How does a binder cover exposed leucines without stranding the charged and polar groups around them? That is the problem at this site on a DUF3846 domain-containing protein from Streptomyces, where helices, strands and loops mix greasy side chains with acids, a lysine and accessible backbone. Our binder is a nanobody. Every structure and every verdict on binding here comes from computation, with nothing measured.

The target sequence: MPAAAFALILHPDASFRVIEWPRTGNTLSILYREIDCTSITVVDLSPEVSMWLDDEGILKNSPVNFPALQLYALTAPVHQTYHGTTVFTGGPDARGDTKGLTLDNCQALLKLVGIDVPTIPDPRTN

The starting nanobody: QVQLVESGGGLVQPGRSLRLSCAASGYTLSSGLVAWYRQAPGKQRELVASIFINDKTKYADSVKGRFTISRDNGKNTVYLQMNSLKPEDTAVYYCNVIGTDYWGQGTQVTVSS

In silico complex, binder last:
Amino acid sequence: MPAAAFALILHPDASFRVIEWPRTGNTLSILYREIDCTSITVVDLSPEVSMWLDDEGILKNSPVNFPALQLYALTAPVHQTYHGTTVFTGGPDARGDTKGLTLDNCQALLKLVGIDVPTIPDPRTN
Amino acid sequence: QVQLVESGGGLVQPGRSLRLSCAASGYTLSSGLVAWYRQAPGKQRELVASIFINDKTKYADSVKGRFTISRDNGKNTVYLQMNSLKPEDTAVYYCNVIGTDYWGQGTQVTVSS
């Protein structure tokens, strides 16, 4: 079975990274590091896919993340813009811990916003 | 426990149609992001069509205008209607809930004269 051990980082300029998402441990510190913020928020695309971003991105005048906005718009009417770096993960597990995504999940999210990558690099050195 | 079961594949001539079904038990498909993928021999699995919670749909360029994804929430089933089939559509077709590792065993579609 493919491992759900990854998260997708999407930047406003449409560059991306796939990183390891640990099964346990301090995943919040990963989010703060990758988003580069002091106040984080989450927006659910579905029960199985969460988008994490800077809660203060608008106040900081961070750039609009159009790829992330495109993903959100596929699931619900857009009521605001989303700014800065975004991180995509799975939803909560039975214990309330945030699950990772598989590489196939990451590739699907990228393809949905027009980012075709023939092979997602496996980041298991992160 | 979640199960996804694909069906409706077969051997057909070019230009014909098939309808694939993805039936779920243990998961409510209307609450998730559901997609069809396909994998031809020696190729990577590719996203073919997606249906979202708000019934918006997206398609790969290679199937636009020929394939239609739809949902019957009463039957907890997602469909892929495949019209004007081409030999290039030959693959094993899988359904998946995006964000999960829930996959079926797939259904073979073969388009050959």

Numbering runs sequentially along each chain, without an antibody numbering scheme. Each design is made from, and compared with, the best so far, which we call the baseline.

## Design 1: Neighbours in CDR3

Is G99H with T100S expected to be affinity-enhancing or affinity-reducing?

Result: Expected to be strongly reducing. In the baseline, the binder's Gly99 just grazes the target's Glu48, Val49, Leu101 and Asn105, while its Thr100 rests against Glu48. The variant cannot be placed with confidence. A histidine ring may need more room than glycine leaves, but we cannot separate the two mutations. The starting design remains the baseline.

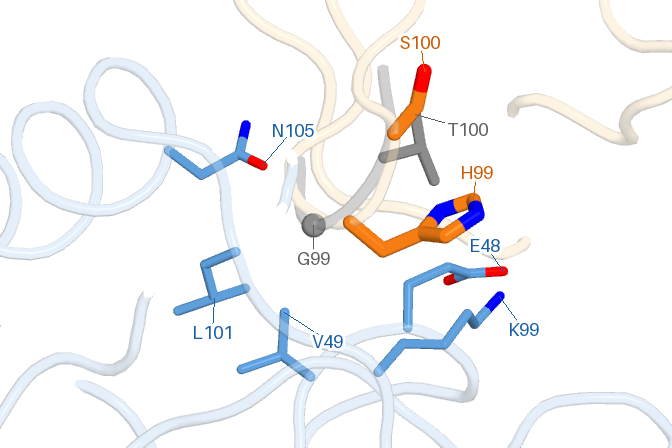
G99H and T100S near the target's Glu48, Val49, Leu101 and Asn105, with old side chains gray, new ones orange and target residues blue. Dashes in these pictures mark polar contacts in a single prediction; the text goes by what most predictions agree on, which may be fewer bonds.

## Design 2: An amide and an acid

Is a colleague right that L33Q with N54D is predicted to bind more poorly than the baseline?

Result: Yes, far more poorly in the prediction. The binder's Leu33, in CDR1, lies against the target's Ser46. Its Asn54, in CDR2, touches the target's Thr75 and hydrogen-bonds to the backbone of Leu74. No reliable pose emerges after the change. Glutamine makes a greasy position polar, and aspartate lacks asparagine's side-chain hydrogen-bond donor, so either could be responsible. Neither is kept.

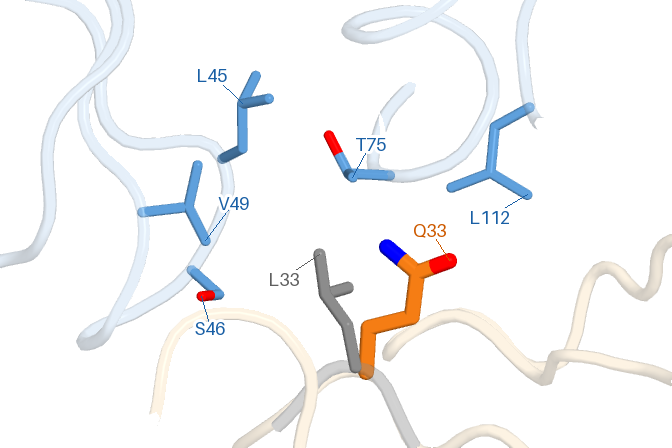
L33Q, laid onto the baseline's pose, near the target's Leu45, Ser46, Val49 and Thr75.

## Design 3: Moving a ring

Does F52L with G99F enhance predicted binding?

Result: No, it greatly reduces predicted binding. The binder's Phe52, in CDR2, covers the target's Leu74 and Leu112, a natural match of ring and hydrocarbon. This design shrinks that side chain and puts a ring at binder position 99, leaving the docking uncertain. Lost coverage and crowding are both plausible, and the baseline stands.

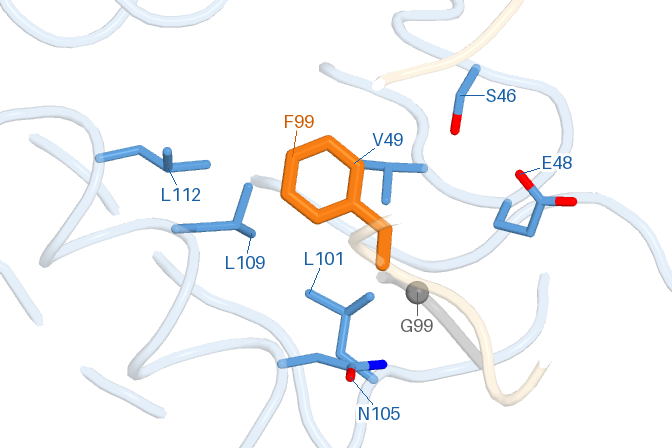
G99F among the target's Glu48, Val49, Leu101, Asn105 and Leu109.

## Design 4: Methionine and threonine

Would you judge that F52M with G99T makes a better or a worse binder?

Result: A much worse binder, as modelled. Methionine is greasy but lacks the flat face that the binder's Phe52 offers the target's leucines. Threonine, though modest in size, adds a branch where the binder's Gly99 has only hydrogen. Without a trustworthy pose we cannot say which matters, and both are dropped.

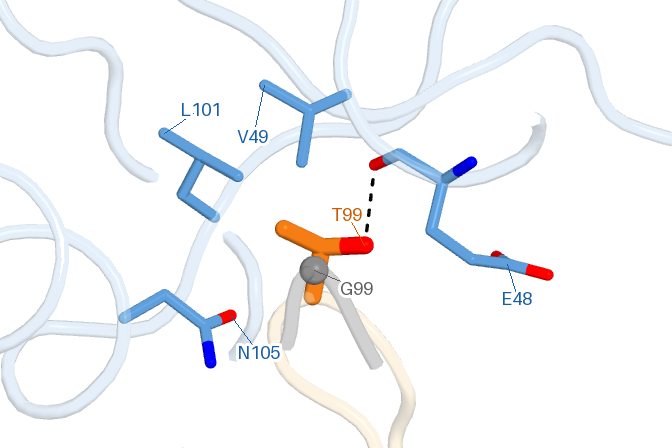
G99T beside the target's Glu48, Val49, Leu101 and Asn105.

## Design 5: One hydroxyl

Is F52Y expected to raise affinity or lower it?

Result: Expected to lower it. The binder keeps its ring and gains only a hydroxyl, yet the model no longer settles on a placement. Since Phe52 sits against the target's Leu74 and Leu112, we may infer that a polar tip is awkward in these greasy surroundings. Phenylalanine stays.

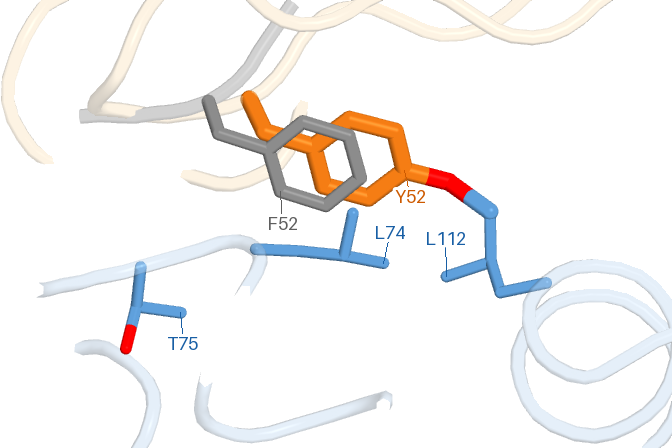
F52Y near the target's Leu74, Thr75 and Leu112.

## Design 6: Phenylalanine in CDR1 and CDR2

Suppose a colleague says G32F with K58F binds more poorly than the baseline. Does the prediction agree?

Result: No, it is predicted to bind more strongly. The binder's Gly32 has no lasting contact, whereas Phe32 lies against the target's Pro47 and Glu48. The binder's Lys58 touches the target's Leu74 and Leu112 and hydrogen-bonds to the Leu112 backbone. Phe58 gives up that bond and Leu74, settling against Lys111 and Leu112. The binder's Asp101 also picks up the target's Thr102.

Rings pair well with proline and with the hydrocarbon stems of charged residues, which may explain the gain. Both mutations enter the new baseline.

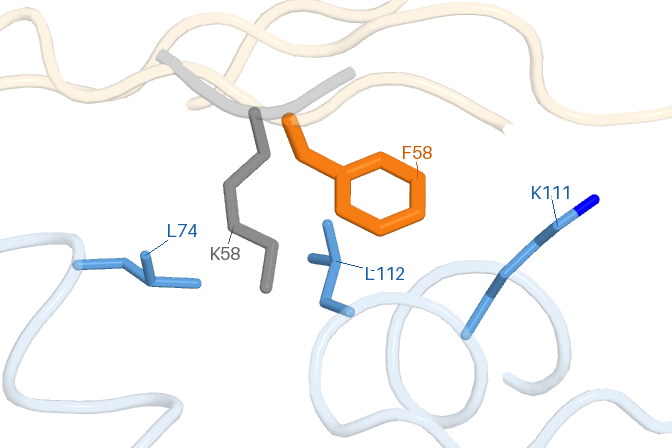
K58F with the target's Leu74, Lys111 and Leu112.

## Design 7: Arginine in CDR3

Does G99R improve binding in the model?

Result: No, modelled binding falls sharply. The binder's Gly99 is close to the target's Glu48, so we might imagine arginine forming a salt bridge. Instead the complex has no dependable pose. Glycine also brushes the target's Val49, Gly90, Gly100, Leu101 and Asn105, suggesting a space too confined for arginine. The baseline is unchanged.

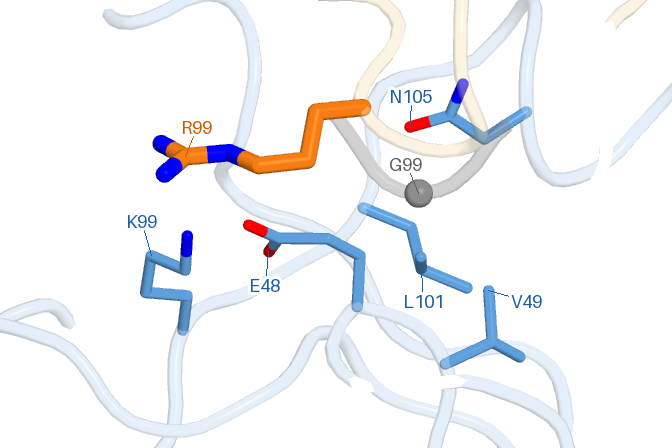
G99R, laid onto the baseline's pose, near the target's Glu48, Val49, Leu101 and Asn105.

## Design 8: Proline and serine

What is your assessment of S31P with K56S: a better binder or a worse one?

Result: A far worse one, by prediction. In CDR1, the binder's Ser31 only skims the target's Ser46 and Pro47, while Pro31 makes firmer contact with Pro47. In CDR2, Lys56 leans on the target's Leu74 and hydrogen-bonds to the Ala73 backbone, while the shorter Ser56 scarcely reaches Leu74. The cost could lie in that lost reach or in proline constraining its loop. We keep neither.

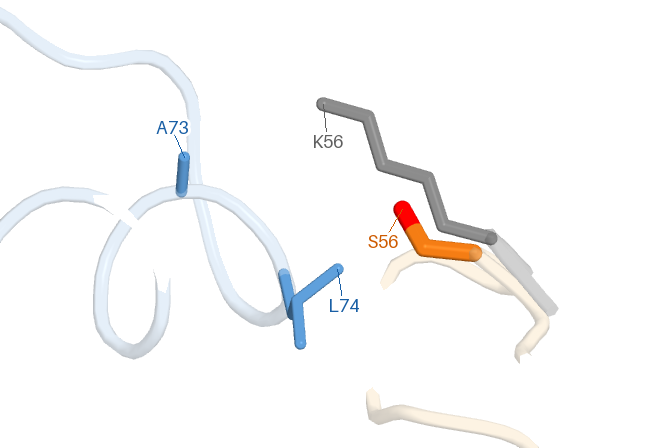
K56S beside the target's Ala73 and Leu74.

## Design 9: Serine in CDR1

Should we expect F32S to enhance affinity or reduce it?

Result: Expected to reduce it. The binder's Ser32 hydrogen-bonds to the target's Glu48, but the ring's cover over Pro47 and Glu48 is gone. The binder's Ile53 also loses the target's Ser46, and its Asp101 loses Thr102. An exposed hydrogen bond competes with water and apparently cannot repay the lost packing. This single mutation shows Phe32 contributing in its own right, and it stays.

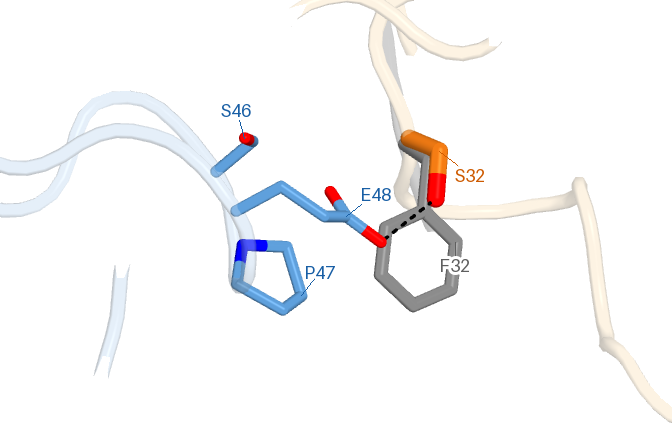
F32S with the target's Ser46, Pro47 and Glu48.

## Design 10: One base for another

A colleague expects K56R to bind more poorly than the baseline. Is that so?

Result: No, predicted binding is comparable. Like lysine, the binder's Arg56 touches the target's Leu74 and hydrogen-bonds to the Ala73 backbone. Nearby, the binder's Asn54 shifts its hydrogen bond from the backbone of Leu74 to that of Thr75. Two long, positively charged side chains seem to do the same job, and the baseline retains lysine.

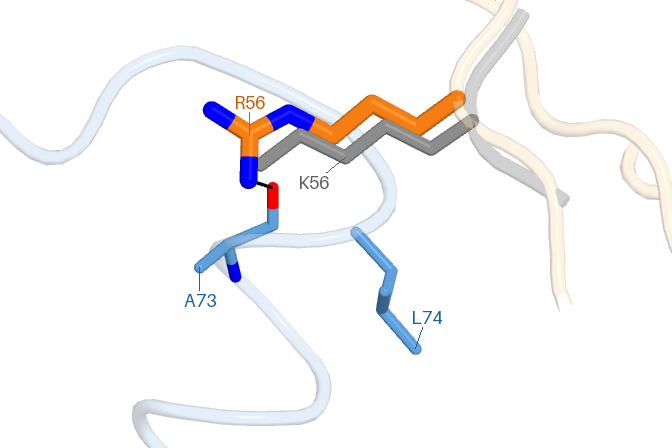
K56R beside the target's Ala73 and Leu74.

## Design 11: Leucine for an acid

Does D101L strengthen predicted binding?

Result: No, it weakens predicted binding greatly. The binder's Asp101, in CDR3, meets the target's Ala3 and Thr102. Leucine is similar in shape but cannot hydrogen-bond through its side chain, and the variant's placement becomes doubtful. Aspartate may support the loop or suit a wet edge of the interface, though its contacts do not explain so large a loss. It is retained.

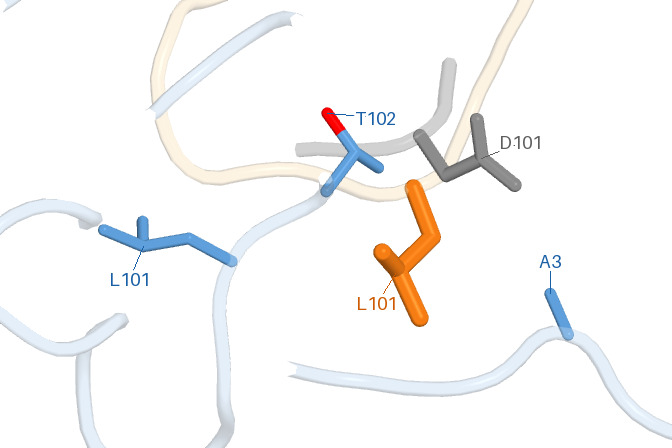
D101L near the target's Ala3, Leu101 and Thr102.

## Design 12: Sulfur and a hydroxyl

Could you say whether L33M with F52Y makes the binder better or worse?

Result: Much worse, as computed. The binder's Met33 keeps the target's Ser46 but exchanges Thr75 for Val49, while Tyr52 still covers Leu74 and Leu112. The binder's Ile53 gains Thr75 and its Asn54 gains packing against Leu74, but Lys56 loses its bond to the Ala73 backbone and Asp101 loses Thr102. Tyrosine is unfavourable alone in Design 5, so it may contribute here despite keeping its neighbours. Both mutations are discarded.

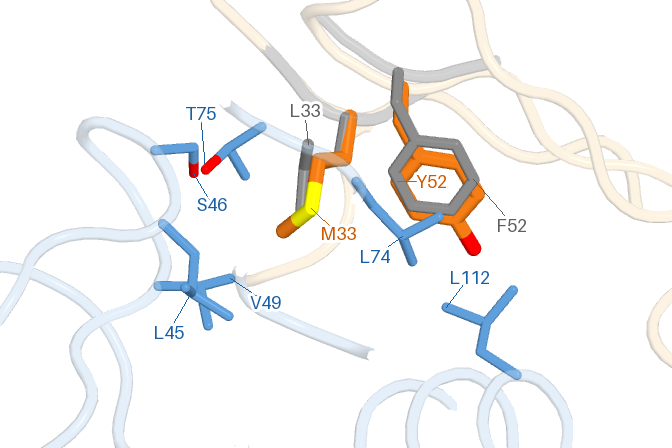
L33M and F52Y with the target's Ser46, Val49, Leu74, Thr75 and Leu112.

## Design 13: A ring for a branch

Is L33F expected to be affinity-enhancing or affinity-reducing?

Result: Expected to be enhancing. The binder's Leu33 touches the target's polar Ser46 and Thr75, whereas Phe33 reaches Leu45 and Leu74. Matching a broad hydrophobic side chain to leucines is the likely benefit.

CDR2 adjusts too. The binder's Ile53 gains the target's Thr75, while Asn54 leaves Thr75, nestles against Leu74 and replaces its earlier bond there with a backbone-to-backbone one. The binder's Lys56 loses its bond to Ala73, which is evidently dispensable here. Phe33 joins the baseline.

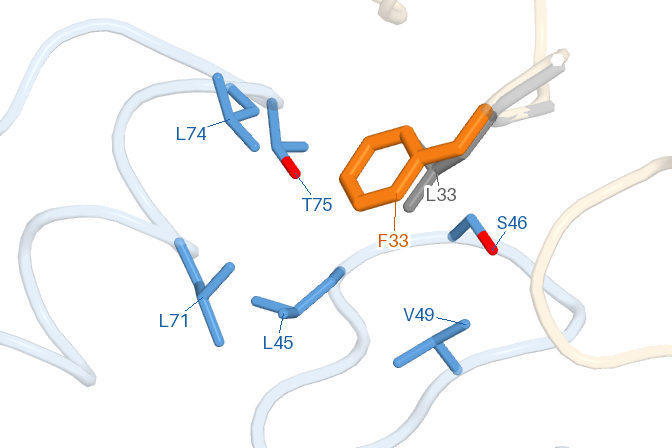
L33F among the target's Leu45, Ser46, Leu74 and Thr75.

## Design 14: One methyl group

Is our colleague correct to think that G99A is predicted to bind more poorly?

Result: Yes, and the predicted loss is large. Alanine adds only a methyl where the binder's Gly99 skirts the target's Glu48, Val49, Gly100, Leu101 and Asn105, yet no convincing pose remains. Either there is no room, or the loop needs a backbone shape that glycine adopts most easily. Both readings also fit the histidine, phenylalanine, threonine and arginine variants. Glycine stays.

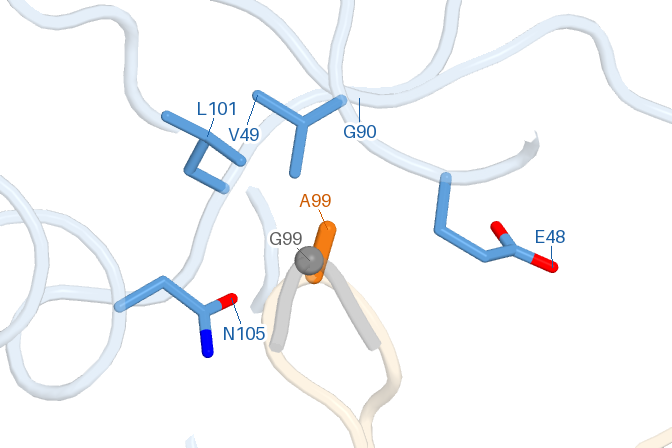
G99A beside the target's Glu48, Val49, Gly90, Leu101 and Asn105.

## Design 15: Leucines in CDR2

Does F52L with K56L enhance modelled binding?

Result: No, modelled binding drops steeply. The binder's Leu52 still meets the target's Leu74 and Leu112, and Leu56 still meets Leu74. Around them, however, the binder's Phe33 slips from Leu74 to Thr75, Ile53 loses Thr75, and Asn54 trades its backbone-to-backbone bond for another bond to the Leu74 backbone. The binder's Ile98 gains the target's Ala108. Keeping the same neighbours apparently does not ensure the same fit, though neither mutation can be singled out. The baseline holds.

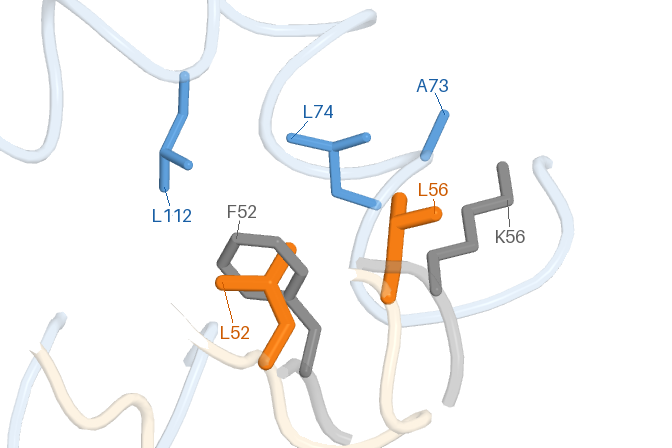
F52L and K56L with the target's Ala73, Leu74 and Leu112.

## Design 16: Serines in CDR3

How would you assess N96S with T100S: better or worse?

Result: A better binder, as predicted. The binder's Asn96 only grazes the target's Asn105, and Ser96 has no persistent contact. Ser100 gives up threonine's contact with the target's Glu48 but keeps its backbone hydrogen bond to Asn105. Meanwhile the binder's Val97 gains the target's Glu48, Ile98 gains Leu109, and framework Trp103 gains Pro2. The binder's Lys56 lets go of Leu74, and Asp101 of Thr102.

Smaller side chains may let the loop seat more closely. Both enter the baseline with shared credit, and T100S's presence here points to G99H as the likelier trouble in Design 1.

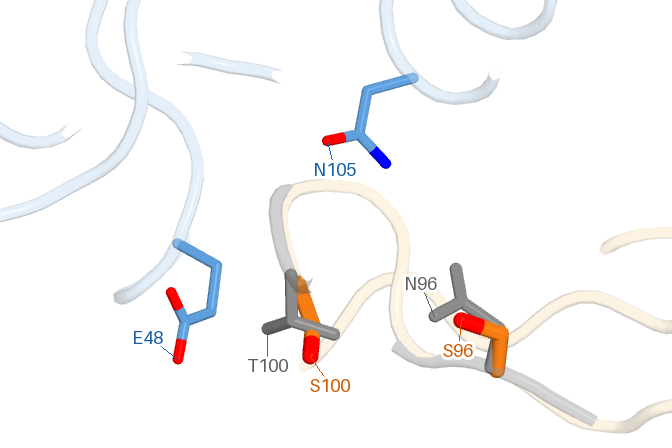
T100S and N96S near the target's Glu48 and Asn105.

## Design 17: Glycine and leucine

Is F33G with F52L expected to increase affinity or decrease it?

Result: Expected to decrease it greatly. The binder's Phe33 covers the target's Leu45 and Leu74, and its Phe52 covers Leu74 and Leu112. With both rings gone, the model finds no secure placement, plausibly because much of that leucine surface is left bare. Both phenylalanines remain in the baseline.

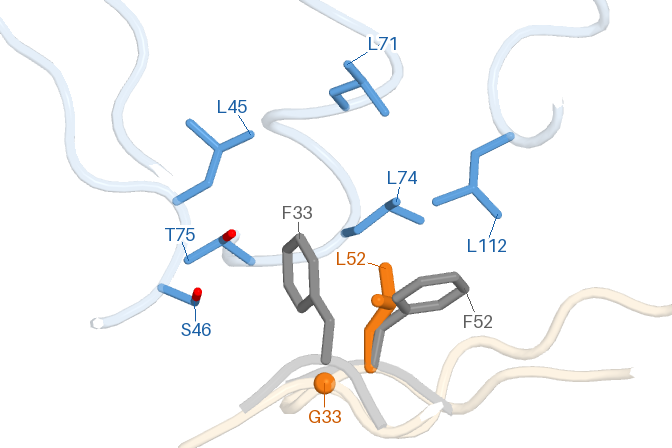
F52L and F33G, laid onto the baseline's pose, near the target's Leu45, Leu74 and Leu112.

## Design 18: Asparagine and tyrosine

Would you agree with a colleague that F33N with I98Y is predicted to bind more poorly?

Result: Yes, much more poorly in the model. Asparagine replaces the binder's ring against the target's Leu45 and Leu74 with a polar amide. Tyrosine puts a larger, polar-tipped side chain where the binder's Ile98 meets the target's Leu109. The pose is unresolved, and either mismatch could account for it. Neither is adopted.

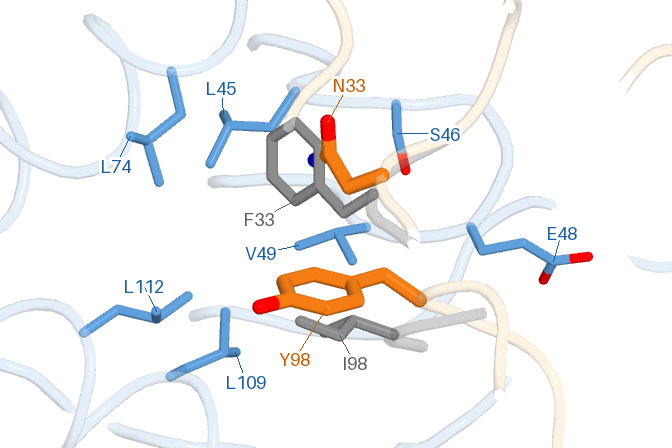
I98Y and F33N, laid onto the baseline's pose, near the target's Leu45, Leu74, Leu109 and Leu112.

## What this target wants

Design 16 is the best overall, carrying G32F, L33F, K58F, N96S and T100S. It is predicted to bind far better than the start, with a confidently modelled interface.

Its sequence: QVQLVESGGGLVQPGRSLRLSCAASGYTLSSFFVAWYRQAPGKQRELVASIFINDKTFYADSVKGRFTISRDNGKNTVYLQMNSLKPEDTAVYYCSVIGSDYWGQGTQVTVSS

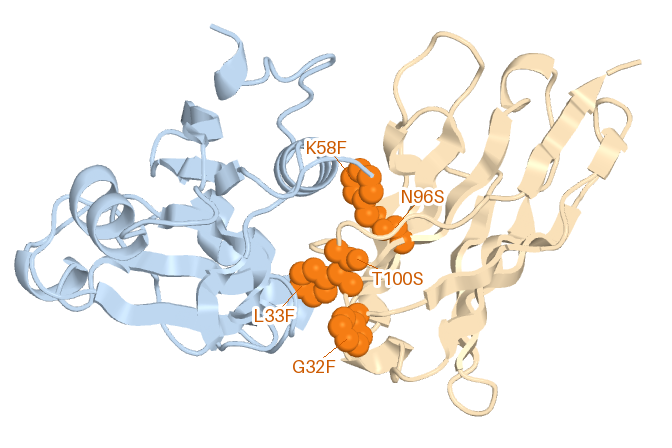
The final complex, with the target pale blue, the binder pale orange and side chains that differ from the start as orange spheres.

The predictions favour phenylalanine at four binder positions: 32 against the target's Pro47 and Glu48, 33 against Leu45 and Leu74, 52 against Leu74 and Leu112, and 58 against Lys111 and Leu112. Single mutations support the first three, while Phe58 is tested only in company.

Around these rings, the modelled binder uses Ile53 and Asn54 to hydrogen-bond with the target's backbone at Ala73 and Leu74. Its framework helps too, with Gln44 bonding to the target's Thr119, Leu47 meeting Ala108 and Lys111, and Trp103 meeting Pro2 and Asp104.

In the binder's CDR3, the predictions favour glycine at 99, aspartate at 101 and serines together at 96 and 100, with Val97 and Ile98 against the target's Glu48 and Leu109. They argue against any side chain at binder position 99, leucine at 101, a hydroxyl on the ring at 52, and trading the ring at 32 for serine's hydrogen bond.